# Stepwise replacements in a minibinder against a DUF59 domain-containing protein

The target was a DUF59 domain-containing protein from Phnomibacter.

Target sequence: MYAITTNRPDYCAQAVEQLYSVLDPEMGVSVIDLGLIEQIDVDVAAQKIYCRMTLTTAFCPLGEAITNRVQQALQETFPNFSAAVTLDFDSRWTPDRISETGKSILDR

Starting binder: SRYARVFEKYLDRLLARVPPERRDAVRERAREIARYLYGRKEVRILVRFIRVILRHVGVPIDEEVEEILEEMAREMEAA

Computed backbone of the complex, before any changes:
């Protein structure tokens, strides 16, 4: 469906496990199942994690709240790292990014 | 098609509730979303995203708007 770009698949997989718990509050589906996470890059030497993500609409007034929840989850997953989350709407989110699990939840 | 005509009919009714300066953007976004969510199986998901778009541009989701959304879902499922 979609894939998360990363320079460190090992760290990315660990982050993804935790990000399943971060829900879009309006859709009730995780940021992973909605396909909102576009990139997770890790600089181990600097102990920094960079996350680039989007939202289902650019109109969303809750964008800061969602990105703060993502940042918090990354900080908790990697407590010695600093996490920076950036919103990027250049790639425009579309529903084909939604996982089968995400669609099942939305169809309820 | 009948499906597309029903979609546009209800979208026009919903757009009447949207501030005029945001109508073109909402229309284009709803149409874009609809291209990826088509067929009876995905109508309810499509309507859910339309509700979110409306809320995000400041349209109150009151009983009248919810009724329009439910009619939209039923009619598109039947098309």
């Amino acid at each position: 469906m979609y894939a998360i770009t990363t320079n460190r698949p090992d760290y990315c997989a660990q982050a993804v496990e935790q990000l399943y718990s971060v829900l879009d509050p309006e859709m009730g589906v995780s940021v992973i199942d909605l396909g909102l996470i576009e990139q997770i890059d890790v600089d181990v030497a600097a102990q920094k994690i960079y996350c680039r993500m989007t939202l289902t609409t650019a109109f969303c007034p809750l964008g800061e709240a969602i990105t703060n929840r993502v940042q918090q989850a990354l900080q908790e997953t990697f407590p010695n790292f600093s996490a920076a989350v950036t919103l990027d709407f250049d790639s425009r989110w579309t529903p084909d990014r939604i996982s089968e699990t995400g669609k099942s939840i939305l169809d309820r | 098609s009948r499906y597309a005509r029903v979609f546009e009919k209800y979208l026009d009714r919903l757009l009447a509730r949207v501030p005029p300066e945001r109508r073109d953007a909402v229309r284009e976004r709803a149409r874009e979303i609809a291209r990826y969510l088509y067929g009876r199986k995905e109508v309810r998901i499509l309507v859910r995203f339309i509700r979110v778009i409306l809320r995000h541009v400041g349209v109150p989701i009151d009983e009248e708007v919810e009724e329009i959304l439910e009619e939209m879902a039923r009619e598109m499922e039947a098309a």

All structures and binding changes described here were computed from predicted complexes, not measured.

## 1. Positions 49, 53 and 57

With glutamate in place of the binder's Phe49, tryptophan in place of Ile53 and leucine in place of Val57, predicted binding was much weaker. No reliable complex emerged. In the parent, here the starting design, Phe49 lay against target Met27, Thr56, Trp93, Ile98 and Leu106, while Ile53 and Val57 touched target Phe59. Burying a charge in the largely nonpolar site around position 49 was a plausible cause.

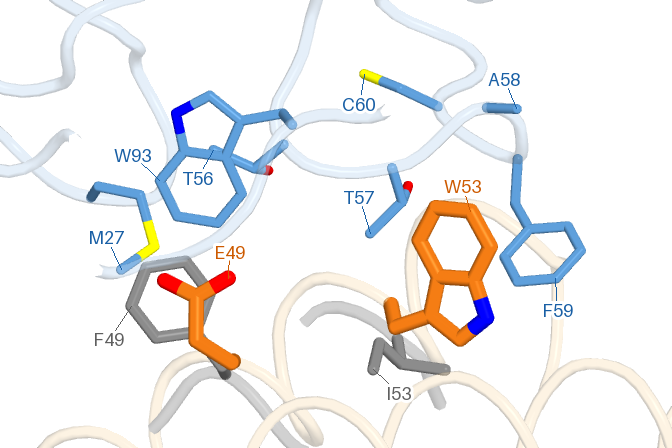
Glu49 and Trp53 laid onto the parent's pose near target Met27, Phe59 and Trp93, with old side chains gray, new ones orange and target residues blue. Here and below, any dashes link polar atoms that lie close in one sampled model; the description keeps to bonds found in a majority of the models.

## 2. Positions 36, 37 and 49

The modelled interface deteriorated sharply with leucine in place of Tyr36, phenylalanine in place of Leu37 and asparagine in place of Phe49. The binder could not be placed with confidence. Tyr36 and Leu37 had both rested on target Pro95. Even an uncharged polar group may have suited position 49 poorly, although the replacements were not separated.

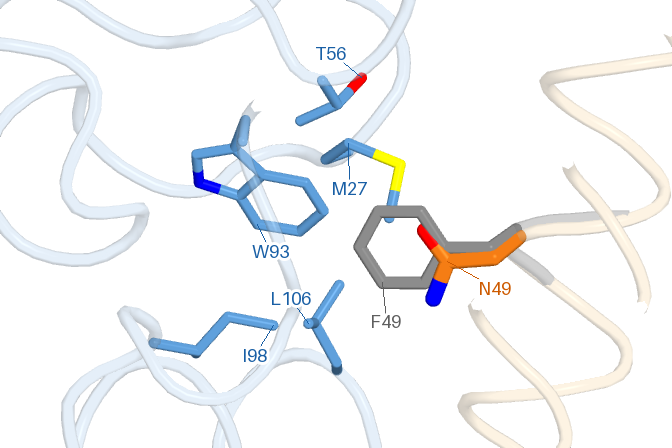
Asn49 in place of phenylalanine, laid onto the parent's pose near target Met27, Trp93 and Leu106.

## 3. Positions 33, 36 and 44

Asparagine in place of Ile33, histidine in place of Tyr36 and lysine in place of Arg44 gave stronger predicted binding, and this variant became the parent. In the second helix, Asn33 still touched target Pro95, and His36 kept tyrosine's contacts with target Thr94, Pro95 and Asp96 while adding a hydrogen bond to Asp96. Lys44, like arginine, only grazed target Asp107. The new bond may have outweighed a lost salt bridge between binder Arg55 and target Glu26, but no replacement could be credited individually.

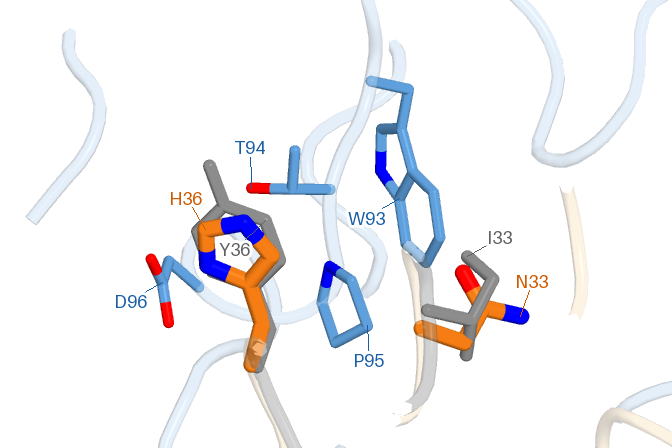
His36 and Asn33 in place of tyrosine and isoleucine, near target Thr94, Pro95 and Asp96.

## 4. Positions 32, 37 and 42

Predicted binding was far weaker with aspartate in place of both Glu32 and Glu42 and phenylalanine in place of Leu37. The binder's position became uncertain. Glu32 had touched target Thr94, and Glu42 had formed a salt bridge with target Lys103. The shorter acids may have fallen short, or the ring at loop position 37 may have crowded target Pro95.

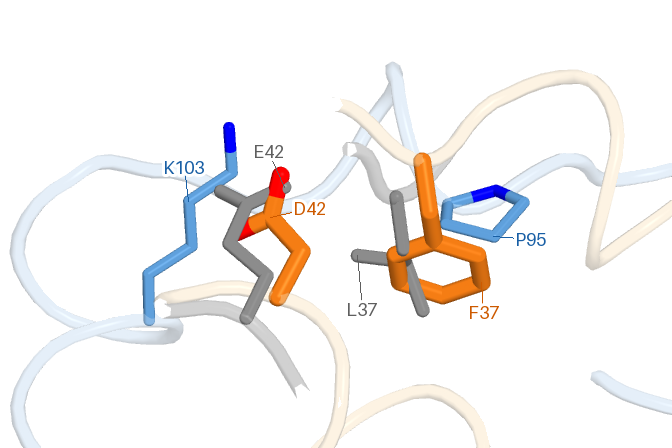
Phe37 and Asp42 in place of leucine and glutamate, near target Pro95 and Lys103.

## 5. Positions 36, 45 and 55

Asparagine in place of His36, glutamate in place of Ile45 and lysine in place of Arg55 caused a large deterioration of the modelled interface. No dependable arrangement was found. Ile45, in the third helix, had nestled against target Lys103, Leu106 and Asp107, where glutamate would meet a nonpolar surface and another acid. Losing the His36 ring could also have mattered.

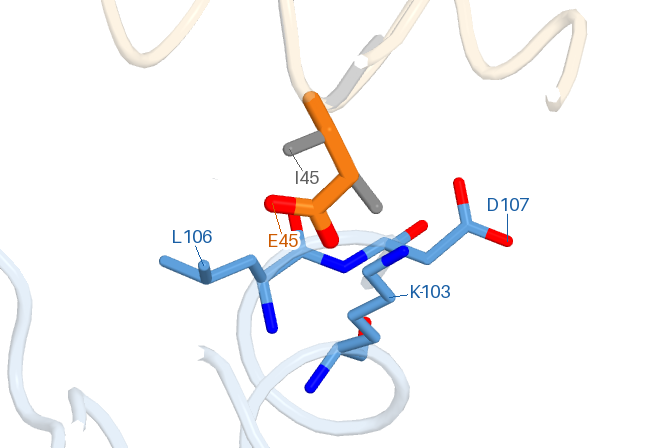
Glu45 in place of isoleucine, laid onto the parent's pose near target Lys103, Leu106 and Asp107.

## 6. Position 29

Aspartate in place of Arg29 weakened predicted binding. Arginine had reached from the second helix to hydrogen-bond with the backbone of target Thr56 and Trp93 and to touch Thr57 and Phe59. Aspartate made only glancing contacts, presumably because it was short and could not donate hydrogen bonds to backbone carbonyls.

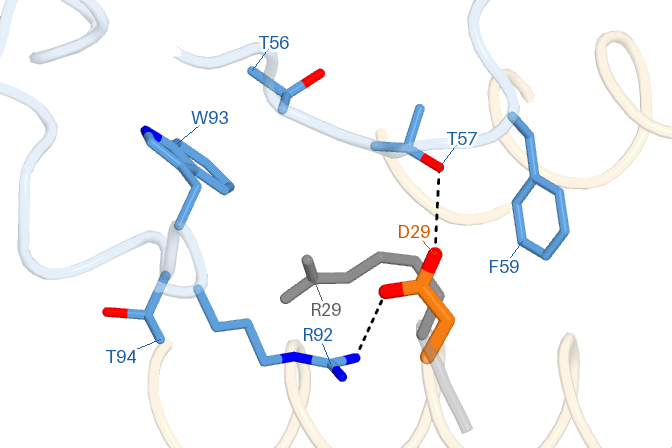
Asp29 in place of arginine, near target Thr56, Thr57, Phe59 and Trp93.

## 7. Positions 29, 45 and 52

The modelled interface deteriorated greatly with valine in place of Arg29, proline in place of Ile45 and tyrosine in place of Val52. The resulting placement was unreliable. Valine lacked arginine's hydrogen-bonding group, proline could have disrupted the third helix, and tyrosine may have been too bulky where Val52 had met target Met27.

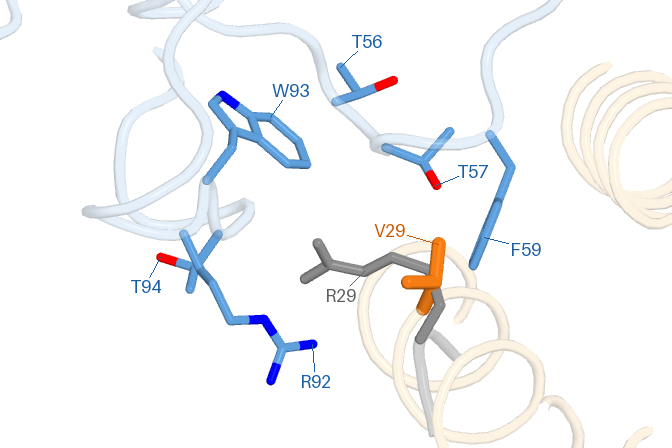
Val29 in place of arginine, near target Thr56, Thr57 and Trp93.

## 8. Positions 22, 32 and 45

Leucine in place of Arg22, lysine in place of Glu32 and valine in place of Ile45 left predicted binding much weaker. Leu22 lost a marginal contact with target Phe59, and Lys32 merely brushed target Trp93 and Thr94. Val45 kept target Leu106 and Asp107 but no longer reached Lys103, which also lost its salt bridge to binder Glu42. This loosening around Lys103 probably contributed.

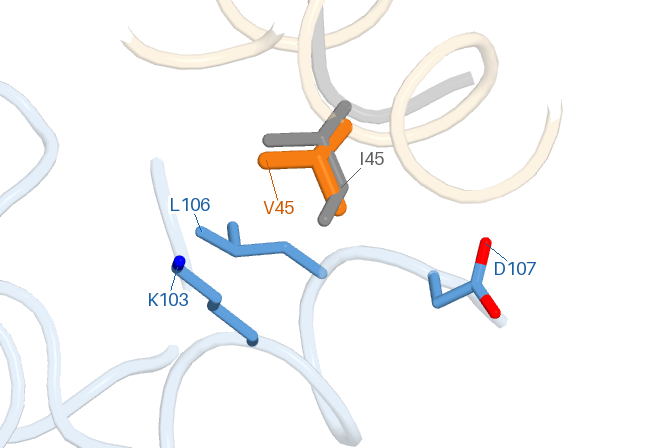
Val45 in place of isoleucine, near target Lys103, Leu106 and Asp107.

## 9. Position 56

With serine in place of His56, the modelled interface deteriorated severely. From the third helix, histidine had hydrogen-bonded to target Glu26 and Thr57 and lain against Phe59, Cys60 and Pro61. Serine retained only the Phe59 contact, and was apparently too small to fill this loop site or span its polar groups.

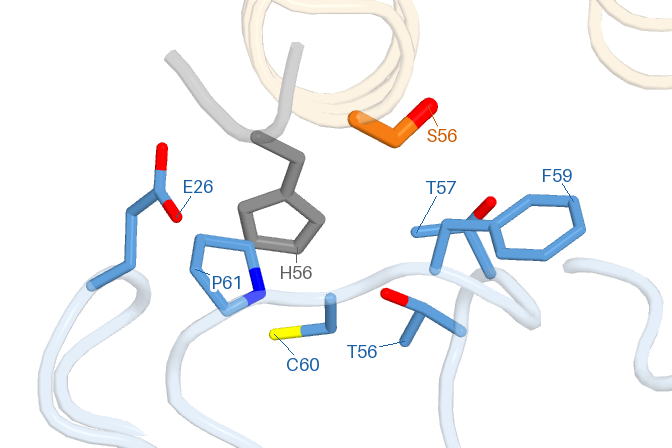
Ser56 in place of histidine, near target Glu26, Thr57, Phe59, Cys60 and Pro61.

## 10. Positions 32, 48 and 55

Much weaker predicted binding followed from asparagine in place of Glu32 and threonine in place of both Arg48 and Arg55. No convincing complex formed. Arg48 had hydrogen-bonded to the backbone of target Met27 and Leu106, and Arg55 had touched target Glu26. Threonine probably lacked the reach for either role.

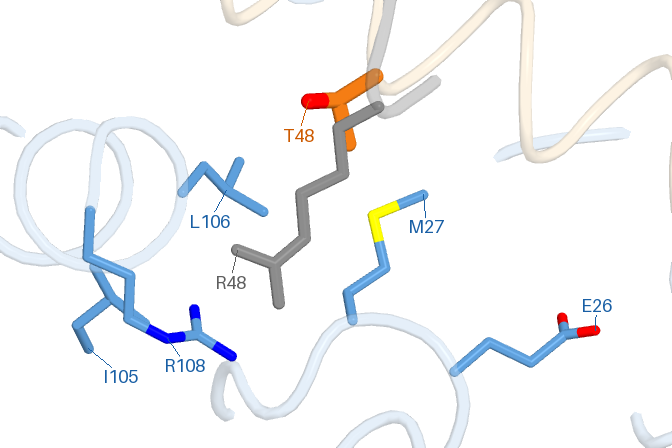
Thr48 in place of arginine, near target Glu26, Met27 and Leu106.

## 11. Position 56

Asparagine in place of His56 made predicted binding weaker, though less so than serine had. It preserved the hydrogen bond to target Glu26 and the contacts with Phe59, Cys60 and Pro61, but lost Thr57. The amide thus seemed to reproduce only part of the ring's role.

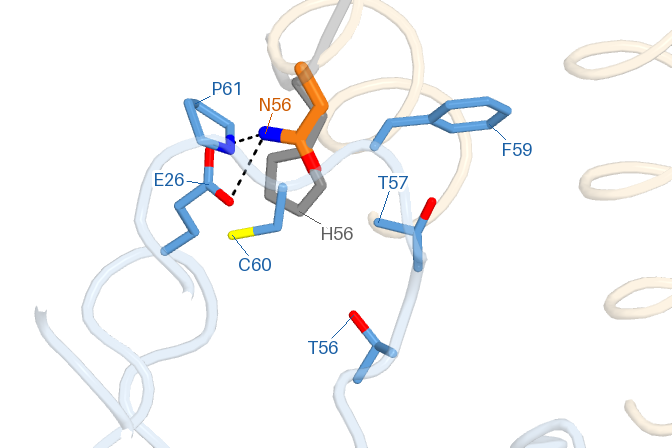
Asn56 in place of histidine, near target Glu26, Thr57, Phe59 and Pro61.

## 12. Position 49

Tyrosine in place of Phe49 brought a large deterioration in the modelled interface. It gained a hydrogen bond to the backbone of target Thr56 but lost contact with Met27, Ile98 and Leu106. Accommodating the hydroxyl apparently drew the ring away from these nonpolar partners, at a cost the bond did not repay.

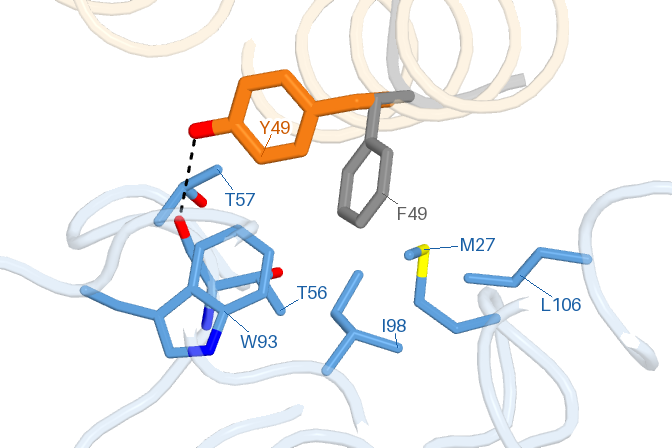
Tyr49 in place of phenylalanine, near target Met27, Thr56, Trp93 and Leu106.

## 13. Position 44

Predicted binding was weaker with serine in place of Lys44. Serine formed a hydrogen bond with target Asp107, which lysine had scarcely touched, so the contacts did not explain the result. Loss of a positive charge near that acid, or serine's lower helix propensity, may have been responsible.

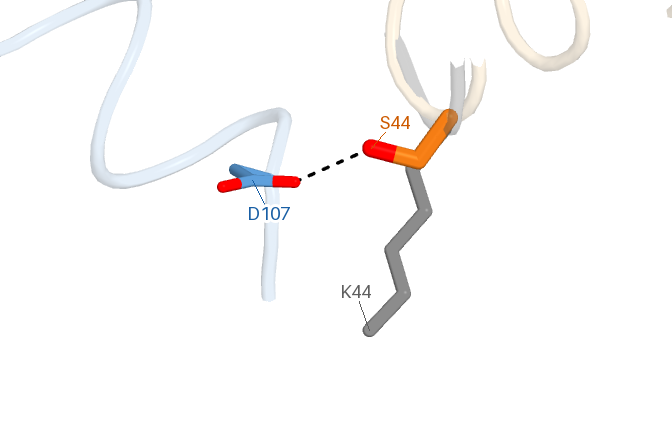
Ser44 in place of lysine, near target Asp107.

## 14. Position 49

With leucine in place of Phe49, the modelled interface improved, and the replacement was carried into the new parent. Leucine kept target Met27 and Trp93, gave up Thr56, Ile98 and Leu106, and gained Pro95. Binder Glu42 also settled against target Lys103. A smaller, wholly nonpolar side chain may have let the third helix seat more comfortably.

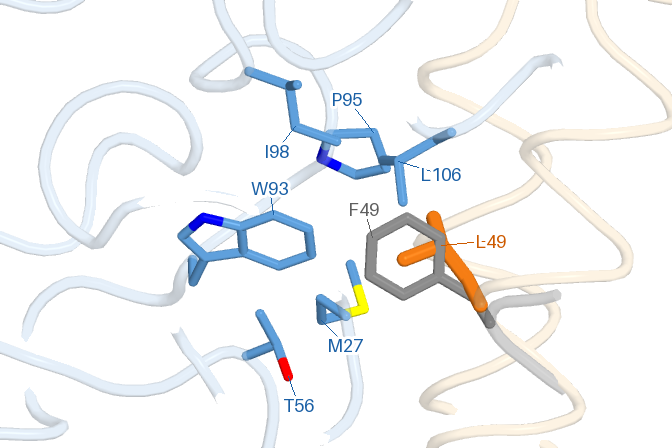
Leu49 in place of phenylalanine, near target Met27, Trp93 and Pro95.

## 15. Positions 25, 49 and 55

Isoleucine in place of Ala25, asparagine in place of Leu49 and alanine in place of Arg55 greatly weakened predicted binding. The binder had no well-defined placement. Ala25 had touched target Phe59, and Arg55 target Glu26. Asparagine resembles leucine in size, so its polarity beside target Met27 and Trp93 was a likely, though not isolated, liability.

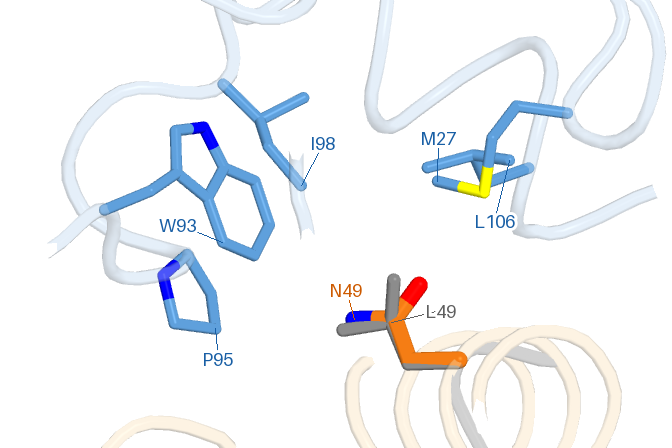
Asn49 in place of leucine, laid onto the parent's pose near target Met27, Trp93 and Pro95.

## 16. Positions 42, 44 and 56

The modelled interface deteriorated with aspartate in place of both Glu42 and His56 and arginine in place of Lys44. Asp42 lost the salt bridge to target Lys103, and Arg44 only skimmed target Asp107. Asp56 kept the hydrogen bond to target Thr57 but put a negative charge beside Glu26. Both the lost attraction and the new repulsion probably counted.

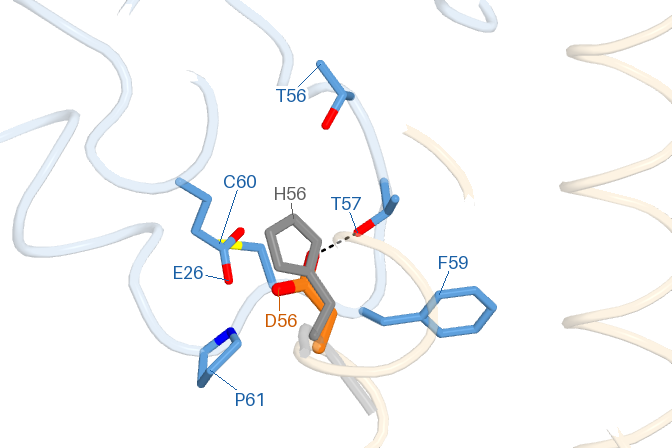
Asp56 in place of histidine, near target Glu26, Thr57 and Phe59.

## 17. Position 45

Leucine in place of Ile45 gave weaker predicted binding. It still met target Lys103 and Leu106 but exchanged Asp107 for Ile98, while binder His56 lost its hydrogen bond to target Glu26. The different branching may have shifted the helix that carried both positions.

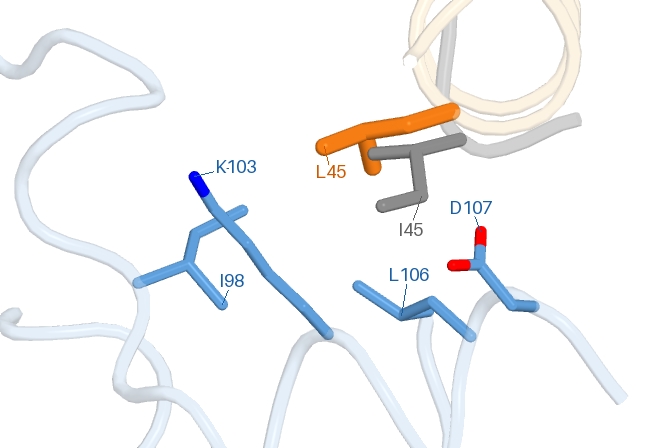
Leu45 in place of isoleucine, near target Ile98, Lys103, Leu106 and Asp107.

## 18. Positions 33, 42 and 57

With glutamate in place of Asn33, leucine in place of Glu42 and asparagine in place of Val57, predicted binding was far weaker. No trustworthy complex was obtained. Together, the replacements would put a charge against target Pro95, remove the acid paired with Lys103 and set a polar group against Phe59, any of which could have been costly.

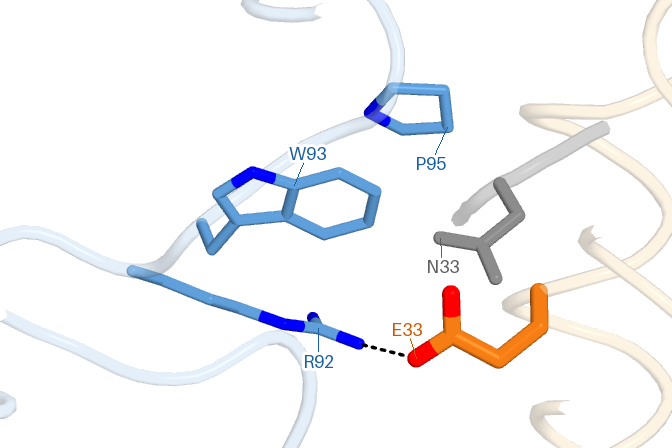
Glu33 in place of asparagine, near target Arg92, Trp93 and Pro95.

## What the predictions favored

The best design came from step 14 and carried Asn33, His36, Lys44 and Leu49. Its modelled interface was confident, and its predicted binding was much stronger than that of the starting binder.

Final binder: SRYARVFEKYLDRLLARVPPERRDAVRERARENARHLYGRKEVKILVRLIRVILRHVGVPIDEEVEEILEEMAREMEAA

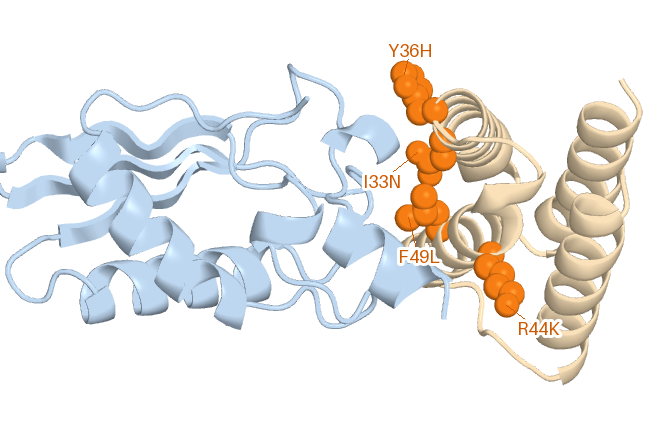
The final complex, with the target pale blue, the binder pale orange and side chains that differ from the start as orange spheres.

Single replacements gave the clearest guidance. The predictions favored a nonpolar side chain at binder position 49, against target Met27 and Trp93, with leucine ahead of phenylalanine and tyrosine far behind. They favored histidine at 56 to link target Glu26 and Thr57, arginine at 29 to reach the target backbone, isoleucine over leucine at 45 beside target Leu106, and lysine over serine at 44.

Combined replacements more tentatively supported histidine at 36 for target Asp96, glutamate at 32 and 42 for target Arg92 and Lys103, and arginine at 48 for the target Leu106 backbone. The predictions argued against polar groups at 49, acids at 29 or 56, and shortening the side chains that reached polar partners. An added hydrogen bond did not by itself ensure stronger predicted binding.